Side-chain changes in a minibinder against 6-carboxy-5,6,7,8-tetrahydropterin synthase

The target was bacterial 6-carboxy-5,6,7,8-tetrahydropterin synthase.

Target sequence: MNTVKCTRKIHFCAGHRVMNHENKCATAHGHNYYVHLTAEAPQLDSLGRVIDFSVLKEKVGGWIDEHWDHTFLVCEHDKELIQALRSLPRKKEPFICPFNPTAEEIAIYLLREVSPKVLAGSNVMITKVVVHETDNCYAEVSL

Starting binder sequence: GKFYEMQQGFMMINLAYIVNMQIAKARGEKKTVEEFYEEFVEDVEDNFDYYMTEEDDEYDEAYEYMLKFLDKAFAEMKKYQ

Folding the sequences together gives this model.
Amino acid sequence: MNTVKCTRKIHFCAGHRVMNHENKCATAHGHNYYVHLTAEAPQLDSLGRVIDFSVLKEKVGGWIDEHWDHTFLVCEHDKELIQALRSLPRKKEPFICPFNPTAEEIAIYLLREVSPKVLAGSNVMITKVVVHETDNCYAEVSL
Amino acid sequence: GKFYEMQQGFMMINLAYIVNMQIAKARGEKKTVEEFYEEFVEDVEDNFDYYMTEEDDEYDEAYEYMLKFLDKAFAEMKKYQ
Repeated sequence: MNTVKCTRKIHFCAGHRVMNHENKCATAHGHNYYVHLTAEAPQLDSLGRVIDFSVLKEKVGGWIDEHWDHTFLVCEHDKELIQALRSLPRKKEPFICPFNPTAEEIAIYLLREVSPKVLAGSNVMITKVVVHETDNCYAEVSL
Repeated sequence: GKFYEMQQGFMMINLAYIVNMQIAKARGEKKTVEEFYEEFVEDVEDNFDYYMTEEDDEYDEAYEYMLKFLDKAFAEMKKYQ
């Protein structure tokens, strides 16, 4: 059987800051993030698909919309940023990351933590994630 | 579409700069709101340029939106100085 893959692009906007950039020189930034999710399945469905692209958007995209879209991604150790965000009148809570929110770590988290969880019970697996912070700057992680 | 995505980018850049100002203030740094605004304008203009070219039907509308956004953002940033 040939291995067939399909890819869906997901957009979200968020702020973030990377710690460990020589202490207090780091600044917060806002980005439009574009995520490319590549899926595989052992068999195509009855309509000849790996998965319905709308289901990828609903499952992984839905998780992103709920937890990351229109808020900040903040490392749990970045107490200064957490305090600053909590002092502002906001409707959506920042997402407290157990990692430094670089494009690489964001991609790894989507591949390893989010996708298996939201796709649990299906035979579909996300095998590659690409995260663009800008047109020219992106990170890629594969199984 | 891309006009909407551009607008979302503007909003997140604005929030990031308000946060940067709050952190600078908490640290006792002397950077002025005007200095933050100069950097903010550059980031907003880069975001505009990413989404819009003169060939887009929405170019003029998006440009006017950006100018209005910049003025409103400056007024907002002054509240946090």

Nothing was measured at the bench; every structure and every effect on binding came from a model's predictions.

1. With M11G, the binder was predicted to grip the target about as well as before. Met11, on the binder's first helix, had only grazed the target's His70, and glycine made no lasting contact. The methionine seemed to contribute little. The starting design remained the parent sequence.

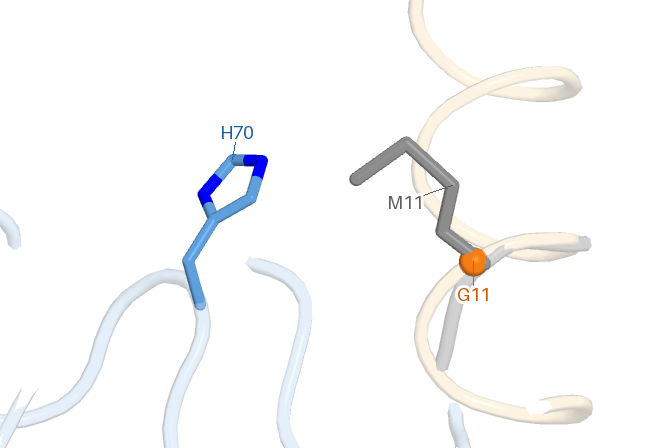
M11G beside target His70, with the old side chain in gray, the new one in orange and the target in blue. Each close-up shows one of several predicted models, with close polar atoms joined by dashes; the text goes by what most predictions agree on, which may be fewer bonds.

2. The L15F variant's predicted affinity rose above that of the parent sequence. The binder's Leu15 had rested against target Phe72 and Arg90; phenylalanine kept Phe72 and reached Leu85 in place of Arg90, while binder Gln22 picked up target Ala84. A broad aromatic ring plausibly suited this hydrophobic surface better than a branched aliphatic chain. L15F was carried forward.

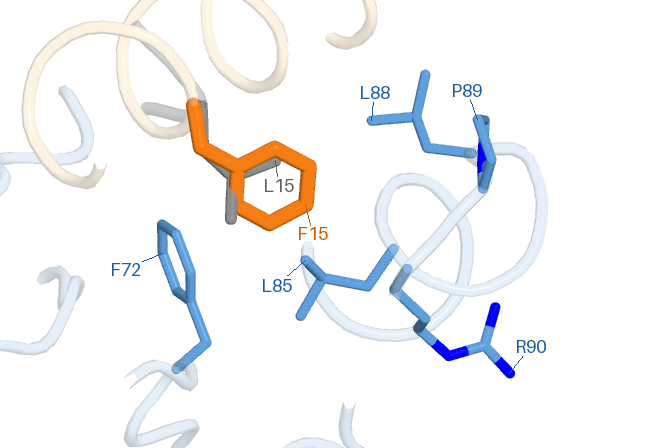
L15F with target Phe72, Leu85, Leu88, Pro89 and Arg90.

3. After R27I, the binder showed a large loss in computed affinity relative to the parent sequence. Its Arg27 had formed a salt bridge with target Glu80, despite lying near the positive charge of target Arg17. The isoleucine variant could not be placed reliably on the target, so its contacts were unknown. Losing the salt bridge was a likely cause, and the change was dropped.

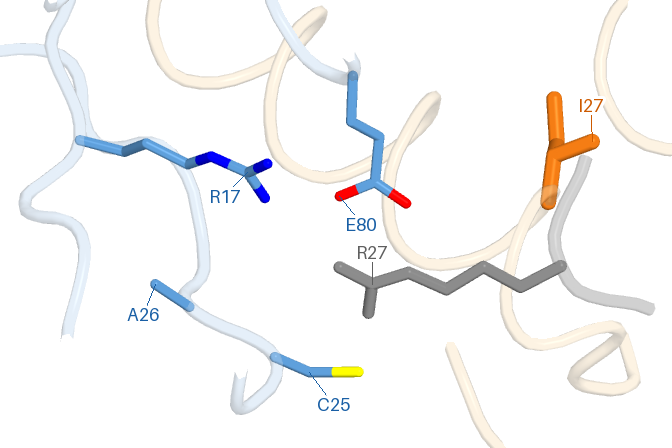
R27I laid onto the parent's pose, with target Arg17, Cys25, Ala26 and Glu80.

4. According to the prediction, the V19F variant bound the target far worse than the parent sequence. Binder Val19 had touched target Phe72, and the ring added Leu81, Ala84, Leu85 and Leu88. Its neighbors on the binder gave ground, however: Phe15 lost target Leu85, Ile18 lost Leu88 and Gln22 lost Ala84. The extra bulk probably crowded a patch that the helix already covered well. Valine stayed.

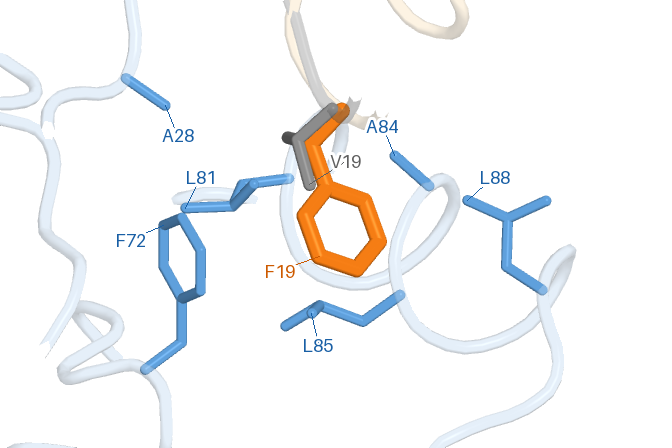
V19F among target Ala28, Phe72, Leu81, Ala84, Leu85 and Leu88.

5. With Q22M, the binder's modelled grip was about the same. Its Gln22 had leaned on target Ala84 and hydrogen-bonded to Ser87, and methionine traded that bond for contact with target Leu88. Binder Ile18 lost Leu88, while binder Met12 gained target Gly30. These exchanges may have cancelled out, and the parent sequence was kept.

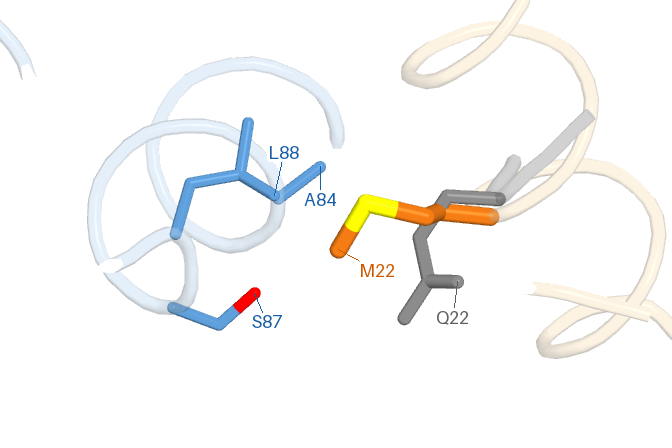
Q22M with target Ala84, Ser87 and Leu88.

6. The Q22K variant's expected affinity stayed level with that of the parent sequence. Lysine still lay against target Ala84 but gave up the hydrogen bond to Ser87, with nothing gained in return. Taken with the methionine design, this suggested that the bond was worth little. The change was not adopted.

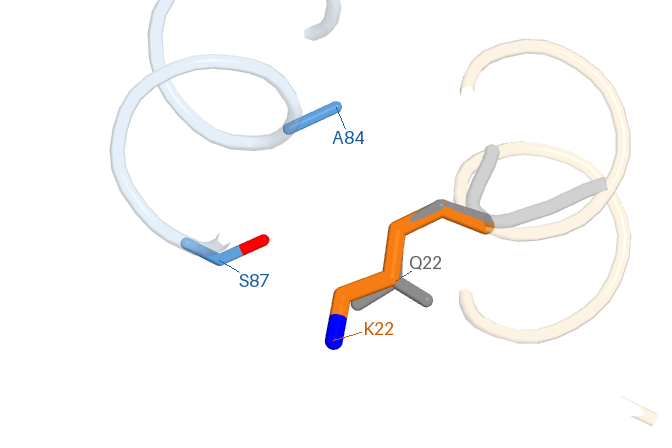
Q22K beside target Ala84 and Ser87.

7. After I23Q, the binder showed a predicted loss in affinity relative to the parent sequence. Its Ile23 had nestled among target Glu80, Leu81 and Ala84. Glutamine hydrogen-bonded to target Arg17 and the Glu80 backbone, and binder Gln22 gained target Leu88, but the Leu81 contact disappeared. The new bonds apparently did not repay the lost hydrophobic packing and the cost of taking an amide out of water. Isoleucine was retained.

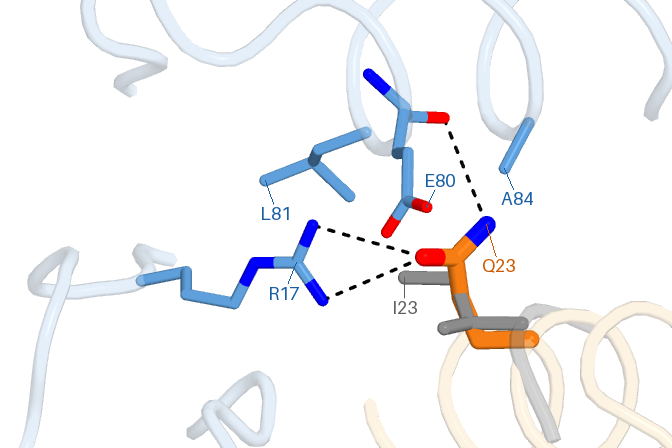
I23Q with target Arg17, Glu80, Leu81 and Ala84.

8. In the prediction, the F15I variant bound more weakly than the parent sequence. Isoleucine touched target Phe72 but no longer Leu85. Binder Val19 also lost target Phe72 and binder Gln22 lost Ala84, although binder Met11 settled against target His70. Like the original leucine, this aliphatic side chain seemed to fill the site less well than a ring, and Phe15 stayed in the binder.

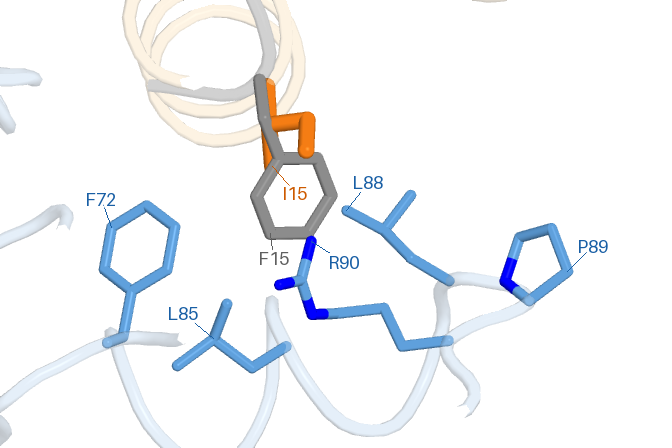
F15I with target Phe72, Leu85, Leu88, Pro89 and Arg90.

9. With N20L, the binder was computed to hold the target less tightly. Its Asn20 had sat against target Thr27 and Ala28 and hydrogen-bonded to the Ala28 backbone. Leucine, similar in size, preserved the packing but had no polar group for the bond. That loss probably outweighed the new contacts of binder Met11 with target His70 and binder Gln22 with target Leu88. The design was set aside.

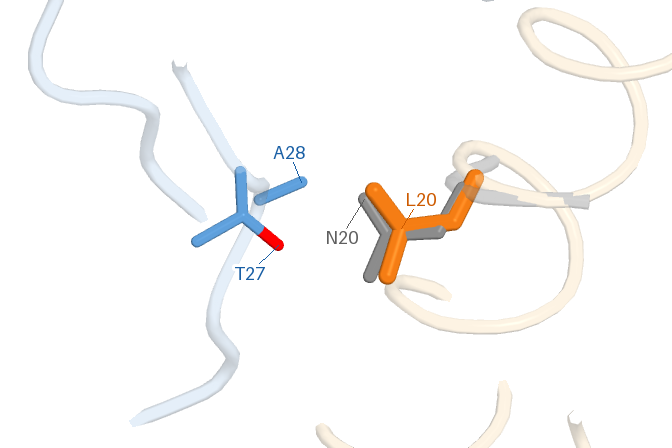
N20L beside target Thr27 and Ala28.

10. The A16N variant's modelled affinity sank below that of the parent sequence. The binder's Ala16 had tucked against target Ala28 and His29, whereas asparagine merely brushed His31 and Phe72. Along the helix, binder Met12 lost target His70, Val19 lost target Phe72, and Glu5 shifted its packing from target His11 to Asn32. Such scattered effects suggested that a larger, polar residue unseated the helix. Alanine was kept.

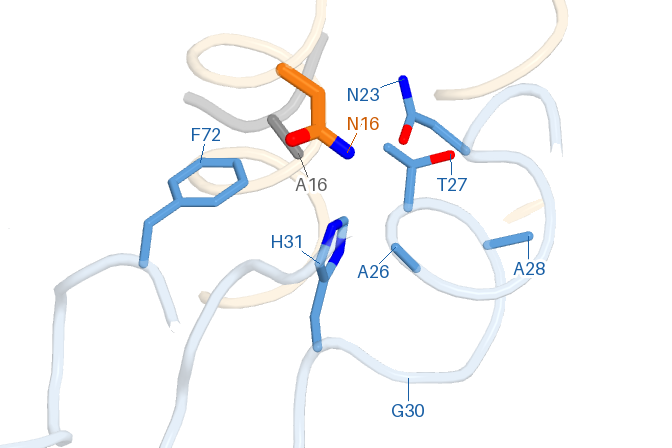
A16N with target Asn23, Ala26, Thr27, Ala28, Gly30, His31 and Phe72.

11. After I23H, the binder lost predicted affinity relative to the parent sequence. Histidine touched and hydrogen-bonded to target Glu80 but let go of Leu81 and Ala84. Binder Val19 and Gln22 gained target Leu88, and binder Arg27 was no longer near target Arg17, yet this was not enough. As with glutamine, a hydrogen bond appeared a poor substitute for isoleucine's nonpolar fit. The parent sequence stood.

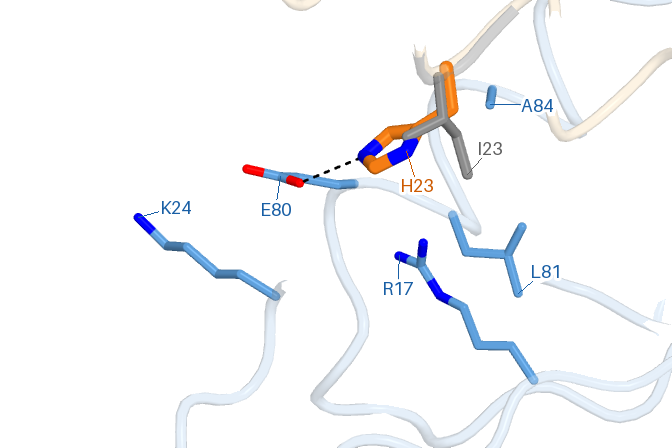
I23H with target Arg17, Lys24, Glu80, Leu81 and Ala84.

12. According to the model, the E5F variant bound much like the parent sequence. Binder Glu5 had lain against target His11 and Tyr34, with a hydrogen bond to Tyr34 and a backbone hydrogen bond to Asn32. Phenylalanine retained His11 and the backbone bond but lost Tyr34 entirely, which implied that the glutamate's hold on that tyrosine was dispensable. The change was not kept.

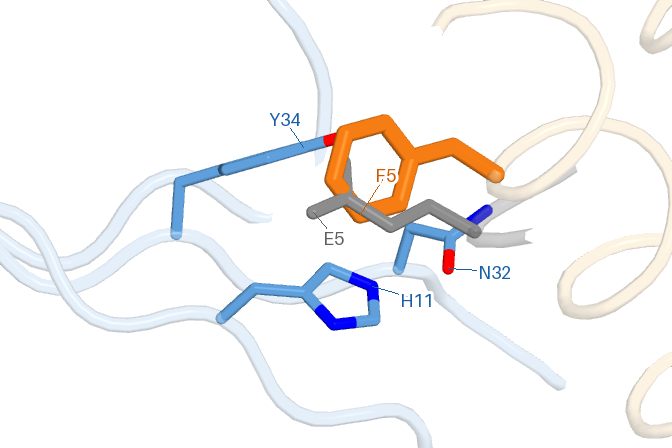
E5F with target His11, Asn32 and Tyr34.

13. With N20Q, the binder was expected to grip about as well as the parent sequence. Glutamine kept the contact with target Thr27 and the bond to the Ala28 backbone, though not the packing against Ala28. Binder Ala16 lost target Ala28 and binder Ile23 lost Leu81, while binder Tyr80 gained target Pro89. Set beside the leucine design, this pointed to the hydrogen bond as the feature worth preserving. The parent sequence was unchanged.

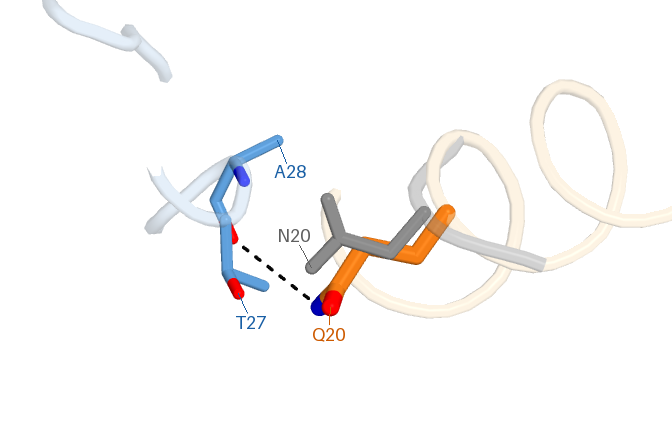
N20Q beside target Thr27 and Ala28.

14. The E5S variant's computed affinity remained level with that of the parent sequence. Serine gave up the glutamate's contacts with target His11 and Tyr34, leaving only the backbone hydrogen bond to Asn32. That bond, which needs no particular side chain, may have been enough to hold this end of the helix. Serine was not carried forward.

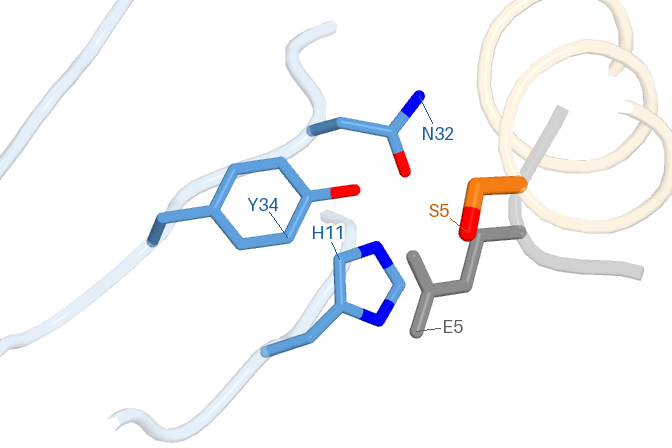
E5S with target His11, Asn32 and Tyr34.

15. After N20R, the binder showed a predicted gain in affinity over the parent sequence. Arginine made the same contacts as asparagine, lying along target Thr27 and Ala28 and bonding to the Ala28 backbone. The additions came elsewhere: binder Met12, Val19 and Gln22 reached target Gly30, Ala28 and Leu88, respectively. A long, flexible donor may have kept the bond while letting the helix seat more closely. N20R joined L15F in the parent sequence.

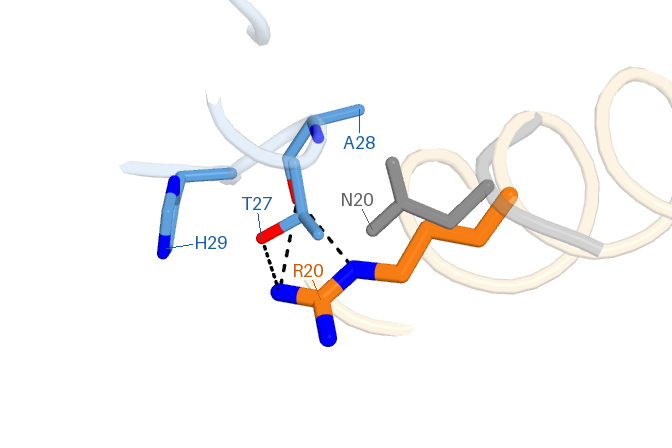
N20R with target Thr27, Ala28 and His29.

16. By the prediction, the R27E variant bound worse than the parent sequence. Reversing the charge removed the binder's like-charge approach to target Arg17, but replaced the salt bridge to target Glu80 with neighboring negative charges. Together with the isoleucine design, this argued that pairing with Glu80 mattered more than avoiding Arg17. The binder kept Arg27.

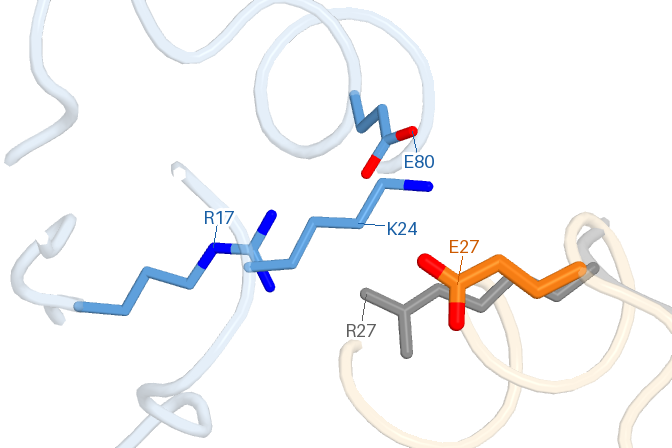
R27E with target Arg17, Lys24 and Glu80.

17. With F15Y, the binder's predicted hold on the target was about the same. Tyrosine stayed against target Phe72 but lost Leu85, and binder Arg20 gained a hydrogen bond to target His29. That bond may have compensated, or a ring against Phe72 may simply have mattered more than reaching Leu85, since both aliphatic residues had fared worse than phenylalanine. Phe15 remained in the parent sequence.

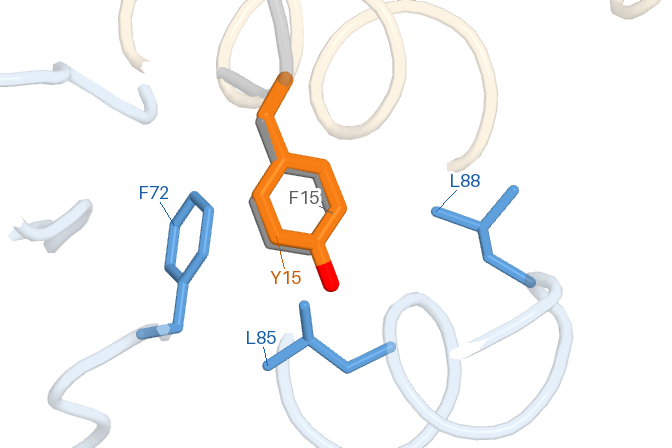
F15Y with target Phe72, Leu85 and Leu88.

18. The E5V variant's modelled affinity stayed even with that of the parent sequence. Valine lost target His11 and Tyr34, but rested against Asn32 and kept the backbone bond to it. On the binder's second helix, Tyr50 gained hydrogen bonds to the side chain and backbone of target Asp135, while Tyr51 lost its bond to target Tyr34. The position again looked tolerant, and the change was left behind.

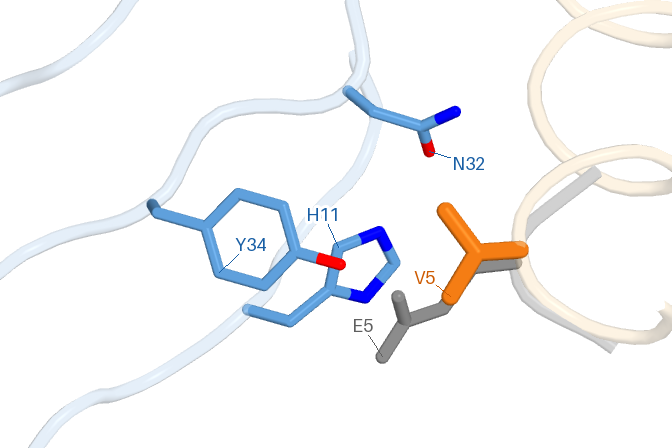
E5V with target His11, Asn32 and Tyr34.

19. After E5D, the binder gained computed affinity over the parent sequence. Aspartate reproduced the glutamate's interactions: packing against target His11 and Tyr34, the hydrogen bond to Tyr34 and the backbone bond to Asn32. The contacts therefore did not explain the gain. Possibly the shorter side chain gave up less freedom in making them, so that interactions of little net value to glutamate became worthwhile. E5D was carried forward.

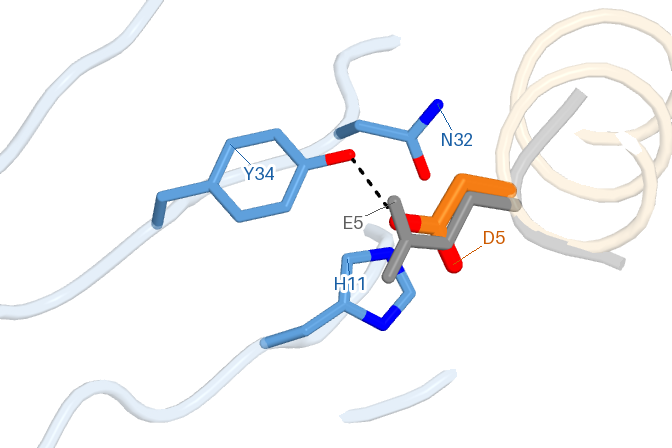
E5D with target His11, Asn32 and Tyr34.

The best design was E5D+L15F+N20R, which was predicted to bind far better than the starting design and had a confidently modelled interface.

Final binder sequence: GKFYDMQQGFMMINFAYIVRMQIAKARGEKKTVEEFYEEFVEDVEDNFDYYMTEEDDEYDEAYEYMLKFLDKAFAEMKKYQ

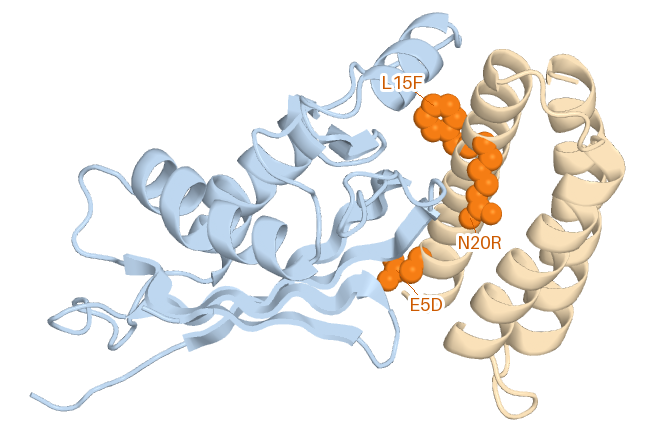
The whole final complex, with the target in pale blue, the binder in pale orange and the side chains of E5D+L15F+N20R as orange spheres.

The predictions favored a binder whose first helix carried most of the interface, with side chains sized to the hydrophobic surface formed by target Phe72, Leu81, Ala84, Leu85 and Leu88. On the binder, that meant an aromatic ring at position 15, a compact valine at 19 and a nonpolar isoleucine at 23, with a small alanine at 16 against target Ala28 and His29. Among the binder's polar positions, they favored a positive charge at 27 facing target Glu80, and a donor at 20 for the target's Ala28 backbone, with arginine the best of those tried. Binder position 5 tolerated varied side chains but did best with aspartate, and positions 11 and 22 were indifferent to the changes made. Binder Gln8, Met12, Ile18, Tyr50, Tyr51 and Tyr80 also touched the target but were never varied, so their preferences remained unknown.

The changes most costly to predicted binding were a bulky ring at binder position 19 and isoleucine in place of Arg27. The predictions also disfavored an acid at 27, asparagine at 16, leucine at 20, aliphatic residues at 15 and polar ones at 23. Extra contacts at one binder position were no guarantee of improvement, particularly when existing hydrophobic packing was given up to make them.